The target is the bacterial glycine cleavage system H protein.

Target sequence: MSQVPEDLKYTRNHEWVRVEADGSVTVGITEHAQESLGDLVFVEPPEAGTQVQAEEACAVVESVKAASDVYAPISGEVTQGNEALADNPEAVNTDPYGDGWIMRIQPADTSEIDGLLDAAAYQELVADEG

Starting minibinder: SEAERLFRELEELKERITRLRRRIRKGADEEIFRELKELAREFHNLKIEYKRRPGDEENERLIEALKELRRKLREVLRLMRKMLEEEENQ

Here is the predicted structure of the unmutated complex.
């Protein structure tokens, strides 16, 4: 079973979301998502200053066999993309919930966070997919 | 110099990508998958070596070579994925 940390929120597109103490959110892809993609060879995080809306494609992850968009889980301003992934995309595979983070967003509307899946709901989604 | 060595390695990678592109057009296989992963890792290692160079960050020749190699590698990856999709649909 893929790890699904209990203290995070999730999207139906297999992104995870951590709410930081300063109110920003950190976003990456789940262990399940990175397993499905395989070893990543390129990651394109968004640039700082980018405005995003919830469910907008804003980053790209690529393996040899697949390319996938990463969607903003909430609306806001990207404050930081993880520049380390430009040189070390496999951090997403080896540490998806830590060093493999992709972007940070300053929420425009923090109530959107309440609409995200908790760990139990995400685990059910992954189990149904198979 | 270190800069000259890096440039030669980047040019060598570009040649390998060109040859690999021709092989992909004849049909994808598991060896091509491994070679693409290796090329991507080698490209990233050269970027890391460039960033670790003591001295001038303004080597525009190396910067342009890195940008071109990145673009070529990503184009070949897109071709590979396209060929895999076509084979699955046959």
């Amino acid at each position: 079973m893929s790890q699904v940390p209990e203290d995070l929120k999730y999207t139906r597109n297999h992104e995870w979301v951590r709410v930081e103490a300063d109110g920003s959110v950190t976003v990456g892809i789940t262990e399940h998502a990175q397993e499905s993609l395989g070893d990543l060879v390129f990651v394109e995080p968004p640039e700082a200053g980018t405005q995003v809306q919830a469910e907008e494609a804003c980053a790209v992850v690529e393996s040899v066999k697949a390319a996938s968009d990463v969607y903003a889980p909430i609306s806001g301003e990207v404050t930081q993309g993880n520049e380390a992934l430009a040189d070390n995309p496999e951090a997403v595979n080896t540490d998806p919930y830590g060093d493999g983070w992709i972007m940070r967003i300053q929420p425009a509307d923090t109530s959107e966070i309440d609409g995200l899946l908790d760990a139990a709901a995400y685990q059910e989604l992954v189990a149904d997919e198979g | 110099s270190e800069a000259e060595r890096l440039f030669r390695e980047l040019e060598e990678l570009k040649e390998r990508i060109t040859r690999l592109r021709r092989r992909i057009r004849k049909g994808a296989d598991e060896e091509i998958f491994r070679e693409l992963k290796e090329l991507a890792r080698e490209f990233h290692n050269l970027k890391i070596e460039y960033k670790r160079r003591p001295g001038d960050e303004e080597n525009e020749r190396l910067i342009e070579a890195l940008k071109e190699l990145r673009r070529k590698l990503r184009e070949v990856l897109r071709l590979m994925r396209k060929m895999l999709e076509e084979e699955e649909n046959q």

All structures and outcomes here are computed predictions, not laboratory measurements.

## Step 1: Two arginines

Problem: What happens with R41E + R81Y, on the binder's second and third helices respectively?

Solution: The variant underperforms the start in silico and is dropped. E41 loses arginine's salt bridge to target E90. Y81 still hydrogen-bonds to the backbone of the target's S63–A66 loop, but cannot form a salt bridge with target E62, which binder R78 picks up. Removing positive charge near an acidic surface may be the cost.

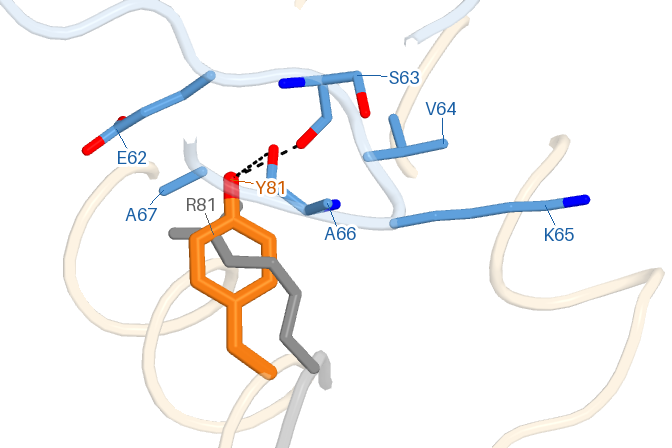
R81Y beside target E62–A67, with the old side chain gray, the new one orange and target residues blue. Only one of the repeated predictions is pictured each time, with dashes for its possible hydrogen bonds; the description keeps to bonds found in a majority of the models.

## Step 2: Close chemical relatives

Problem: How does the binder respond to L36I + K47R, both on helix 2?

Solution: It underperforms in silico, so the start stays. I36 touches target V64 as leucine did, and R47 preserves lysine's backbone hydrogen bond to target A86 and salt bridge to D87. The contacts don't explain the decline.

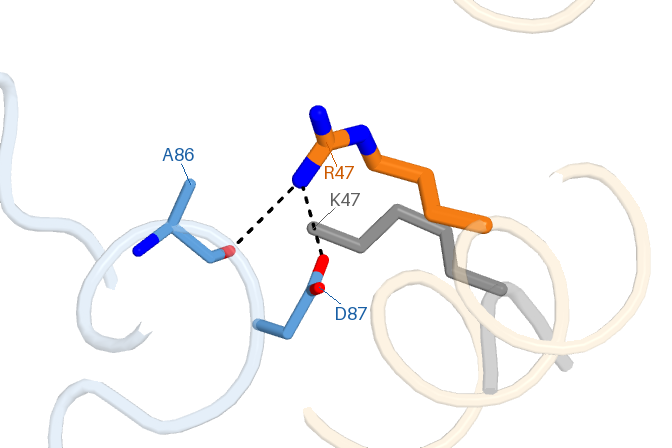
K47R with target A86 and D87.

## Step 3: Rings and a leucine

Problem: What does K37W + A40Y + K47L do on helix 2?

Solution: This version underperforms the start badly in silico, with no reliable placement on the target. The lysines had paired with target D39 and D87, while little A40 sat against target V41. Lost charge and added bulk are both plausible causes.

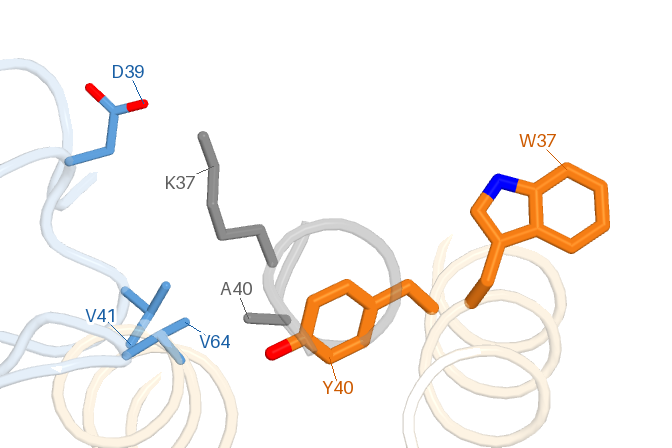
K37W + A40Y overlaid on the earlier pose, near target D39, V41 and V64.

## Step 4: Neighbors on helix 3

Problem: L73R + R74Q moves a positive charge back one position. What follows?

Solution: In silico, it underperforms the start by a wide margin. Both original residues leaned on target F42, and R74 also formed salt bridges with target E44 and E62. The new contacts are uncertain, but a charge may be a poor substitute for leucine against that ring.

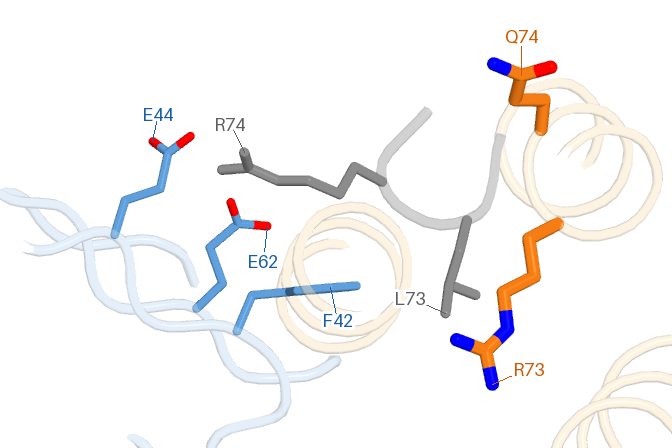
L73R + R74Q overlaid on the earlier pose, with target F42, E44 and E62.

## Step 5: One turn apart

Problem: How does F33Y + K37R fare, early in helix 2?

Solution: The pair heavily underperforms the start in silico. Y33 keeps phenylalanine's contact with target V64 but loses K65. R37 only grazes target D39 and V41, where lysine had a salt bridge to D39. Keeping a charge does not guarantee keeping its partner.

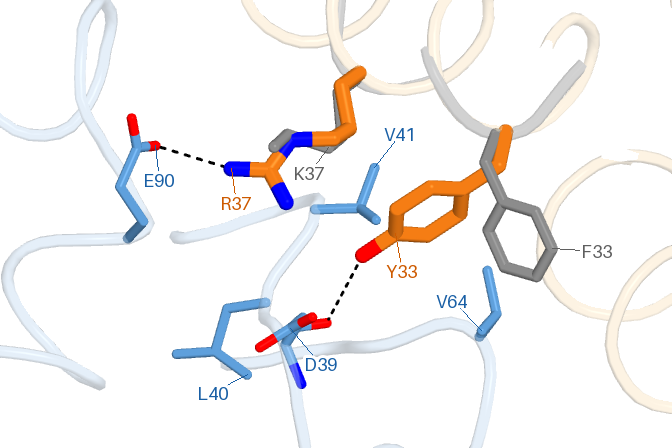
F33Y + K37R near target D39, V41 and V64, with the old binder overlaid on the new pose.

## Step 6: Across two helices

Problem: What comes of H44E + L73M + R74Y, spanning helices 2 and 3?

Solution: It underperforms the start severely in silico, and its pose is unresolved. Binder H44 had hydrogen-bonded to the backbone of target V41 and A86 while touching F42, D87 and P89. Glutamate there may repel D87. The other changes alter two partners of target F42 and remove arginine's salt bridges, so blame cannot be assigned.

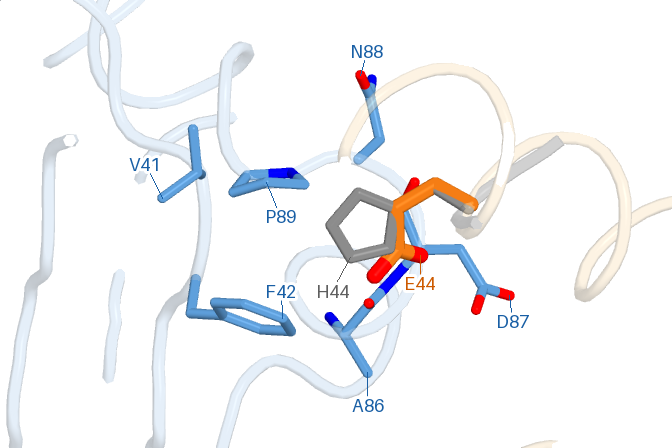
H44E overlaid on the earlier pose, among target V41, F42, A86, D87 and P89.

## Step 7: Uncharged replacements

Problem: What if two of those positions take uncharged residues, with H44N + R74I?

Solution: This also greatly underperforms the start in silico, leaving no trustworthy pose. Asparagine may not reproduce histidine's backbone bonds, and isoleucine cannot pair with target E44 or E62. Every replacement of binder R74 so far has accompanied a large drop, though never as a lone change.

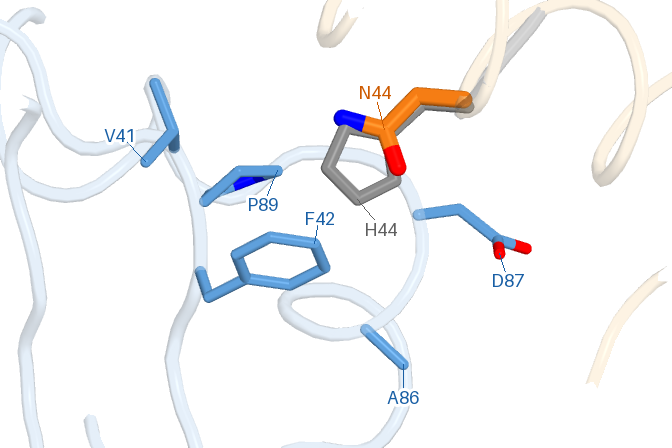
H44N overlaid on the earlier pose, near target V41, F42, A86 and D87.

## Step 8: Toward the helix ends

Problem: How does K51L + M80Y + L84D do, late in helices 2 and 3?

Solution: The combination underperforms in silico, leaving the start in place. Y80 rests on target V64, which methionine only brushed, and D84 turns leucine's packing on target K65 into a salt bridge. However, L51 gives up the salt bridge to target D87, and binder H44 also loses touch with that residue. Those losses may outweigh the gains.

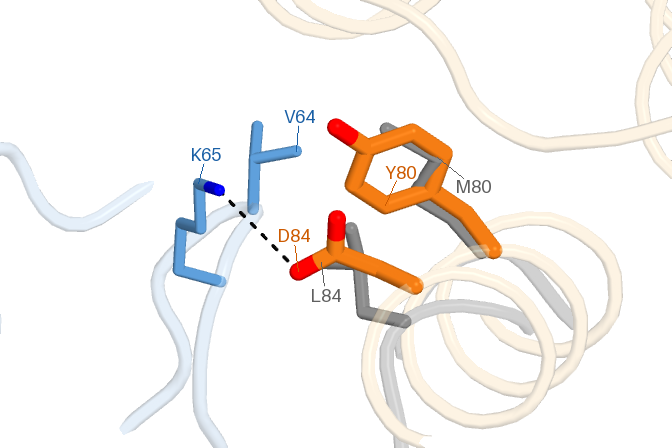
M80Y + L84D beside target V64 and K65.

## Step 9: Branched side chains

Problem: What is the effect of E68V + L77I on helix 3?

Solution: It outperforms the start in silico and becomes the best design so far. L77 touched target F42 and V64, whereas I77 touches V41, F42 and E62. The pose shifts, bringing binder F33 and K37 onto target V41 while binder L36 leaves target V64.

Position 68 has no lasting target contact either way. Isoleucine, which branches nearer the backbone, may encourage the new seating, but the two changes are not tested separately.

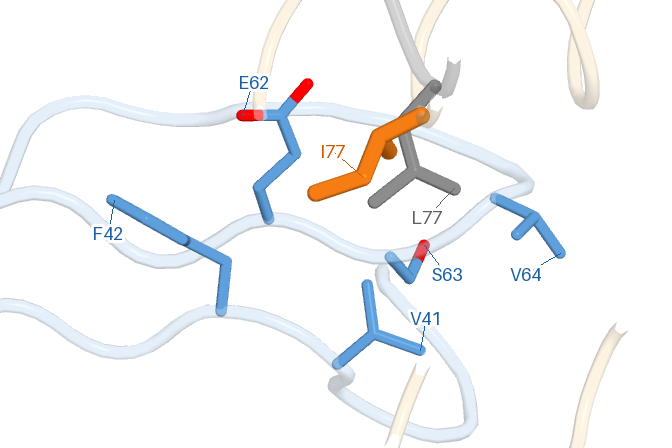
L77I among target V41, F42, E62 and V64.

## Step 10: The middle of helix 2

Problem: On this new background, what does R41K + H44M do?

Solution: The result outperforms the best design so far in silico, and both changes are kept. In the shifted pose, R41 had a salt bridge with target D87; K41 instead hydrogen-bonds to its backbone and also reaches target P89.

M44 touches target F42, E44 and A86, just as histidine did. Histidine's original backbone bonds were already gone, so a flexible, nonpolar side chain may suit what is now a packing role.

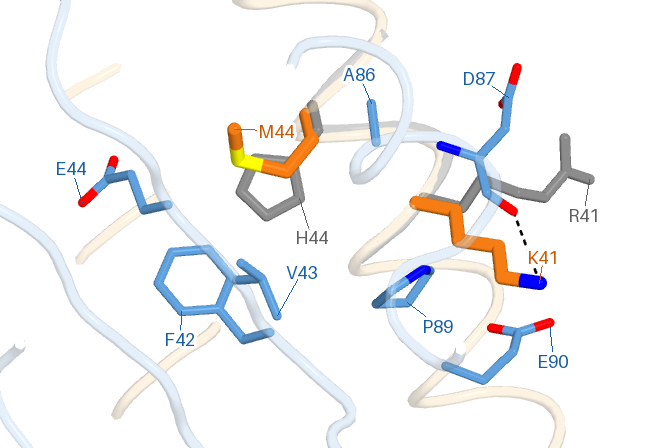
R41K + H44M with target F42, E44, A86, D87 and P89.

## Step 11: A serine and a glutamate

Problem: Where does N45S + K47E, on helix 2, take the design?

Solution: It underperforms the best design so far by a long way in silico and is discarded. Binder N45 had hydrogen-bonded to target D87, and K47 had paired with target E44. No dependable pose emerges, but serine may be too short, and the reversed charge probably repels its former partner.

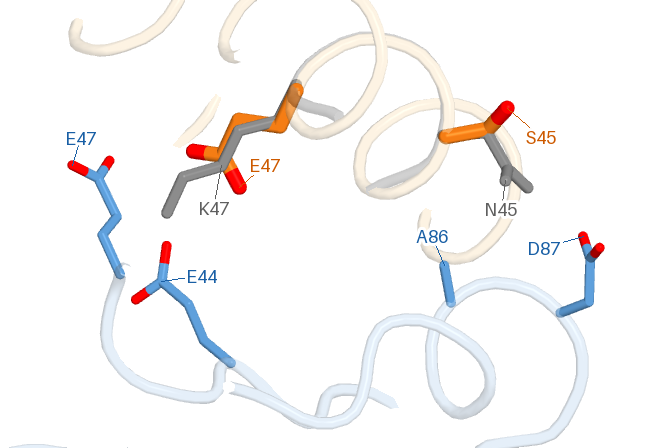
N45S + K47E overlaid on the earlier pose, near target E44, E47 and D87.

## Step 12: Smaller side chains

Problem: What happens when A40G + R81K trims a residue on each of helices 2 and 3?

Solution: In silico, the variant sharply underperforms the best design so far. K81 retains the salt bridge to target E62, but of arginine's backbone hydrogen bonds to target S63, V64, K65 and A66, only the S63 bond survives. Lysine's single amine probably cannot span the loop as arginine's broad tip does. G40 only skims the target, as alanine did, but glycine may also loosen the helix.

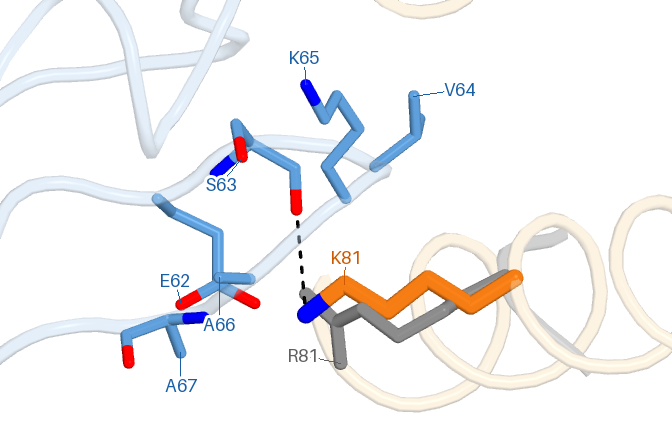
R81K beside target E62–A67.

## Step 13: Along helix 2

Problem: How does R34E + K41R + F43Y compare with the best design so far?

Solution: It performs about the same in silico and is not adopted. Position 34 has no stable target contact before or after, and Y43 sits against target F42 as phenylalanine did. R41 still touches target D87 but loses the backbone bond and the P89 contact. That cautions against giving lysine the credit for step 10.

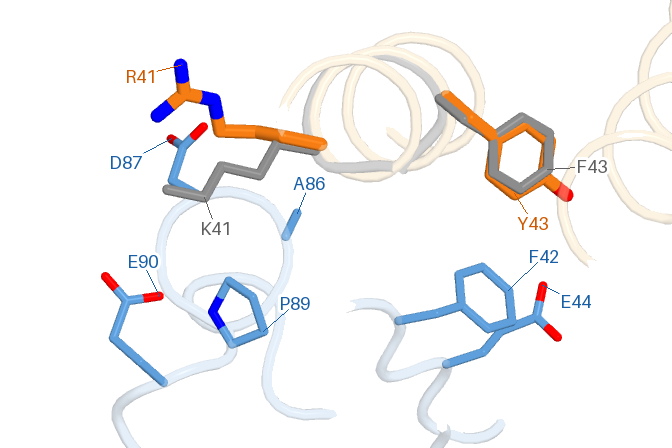
K41R + F43Y near target F42, D87 and P89.

## Step 14: Two polar rings

Problem: What does N45H + K51Y bring to helix 2?

Solution: The pair roughly matches the best design so far in silico, so neither change is kept here. H45 takes over asparagine's hydrogen bond to target D87, and Y51 lies against target E47 as lysine did. K51 had already lost its salt bridges in step 10, which may make its charge dispensable.

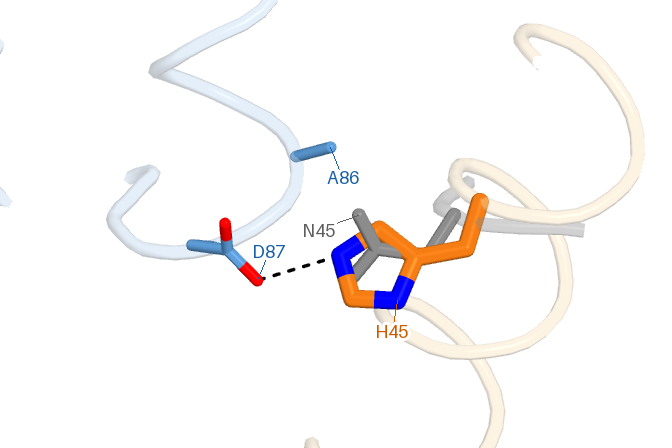
N45H with target A86 and D87.

## Step 15: Larger side chains

Problem: What results from I48R + R81W, on helices 2 and 3?

Solution: This variant drastically underperforms the best design so far in silico and cannot be placed with confidence. I48 had rested against target E83, while R81 held target E62 and the adjoining loop. Tryptophan lacks arginine's charge and most of its hydrogen-bond donors, a likely cost, though I48R may contribute.

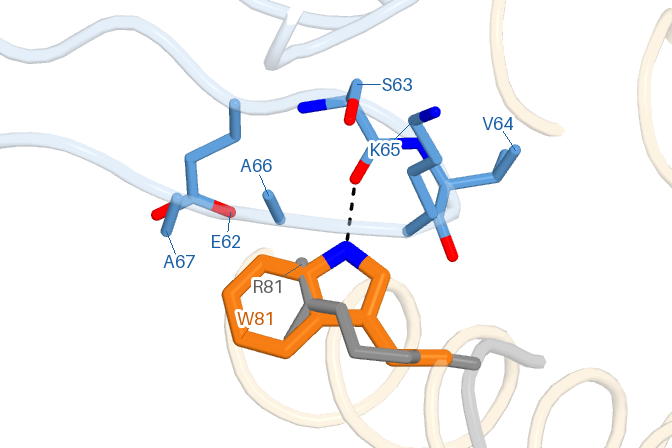
R81W overlaid on the earlier pose, beside target E62–A67.

## Step 16: Three scattered positions

Problem: How does F33I + K51Y + E88A fare, with two changes on helix 2 and one near the end of helix 3?

Solution: It outperforms the best design so far in silico, and all three changes stay. I33 keeps phenylalanine's contact with target V64 but not V41. Y51 still meets target E47, and position 88 has no persistent target contact either way. Binder R81 even loses its backbone bonds to target V64 and A66, so the contacts leave this gain unexplained.

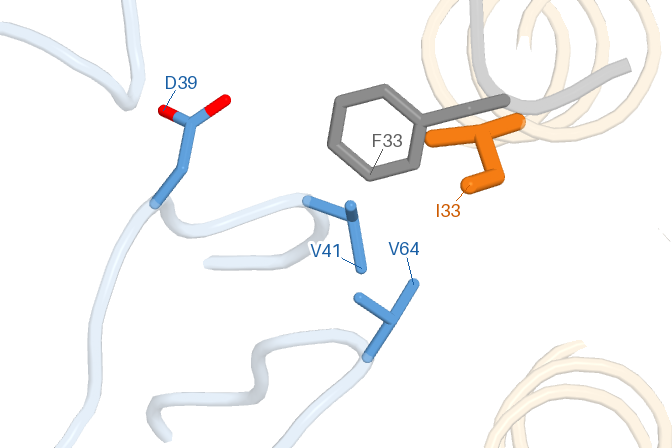
F33I near target D39, V41 and V64.

## What the predictions favor

The best design overall carries F33I + R41K + H44M + K51Y + E68V + L77I + E88A and far outperforms the start in silico, with a confidently predicted interface.

Final sequence: SEAERLFRELEELKERITRLRRRIRKGADEEIIRELKELAKEFMNLKIEYYRRPGDEENERLIEALKVLRRKLREVIRLMRKMLEEEANQ

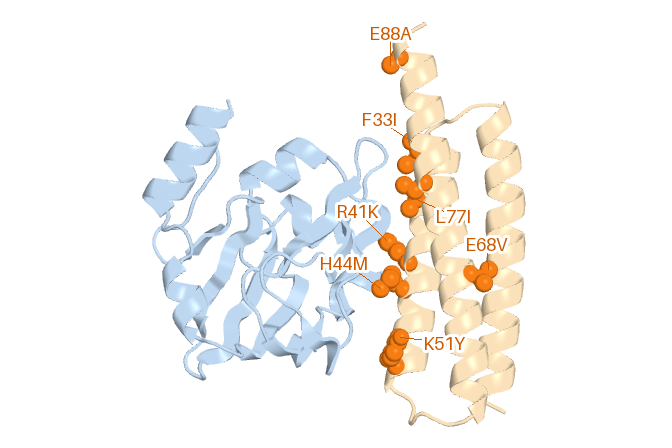
The final complex, with the target pale blue, the binder pale orange and side chains that differ from the start as orange spheres.

The predictions favor a nonpolar center on binder helices 2 and 3. A40, F43, M44, L73 and I77 gather around target F42, while binder I33, M80 and L84 cover target V64. Each improvement includes a nonpolar replacement within this group, although always alongside other changes.

Around that center, they favor positive side chains facing the target's acids. Binder K37 pairs with target D39, K47 with target E44 and E47, R70 with target E44, R52 with target E83, and both R74 and R81 with target E62. Arginine looks especially suitable at 81, where it also reaches the loop backbone: variants carrying tyrosine, lysine or tryptophan there all underperform. Binder K41 and N45 supply hydrogen bonds to target D87, and there appears to be room for arginine at 41, histidine at 45 and tyrosine at 43 or 51.

Because the changes come in groups, the warnings are inferences too. The predictions disfavor acidic residues at binder positions 41, 44 and 47, a charge at 73, glycine or a bulky ring at 40, and replacing K37, R74 or R81.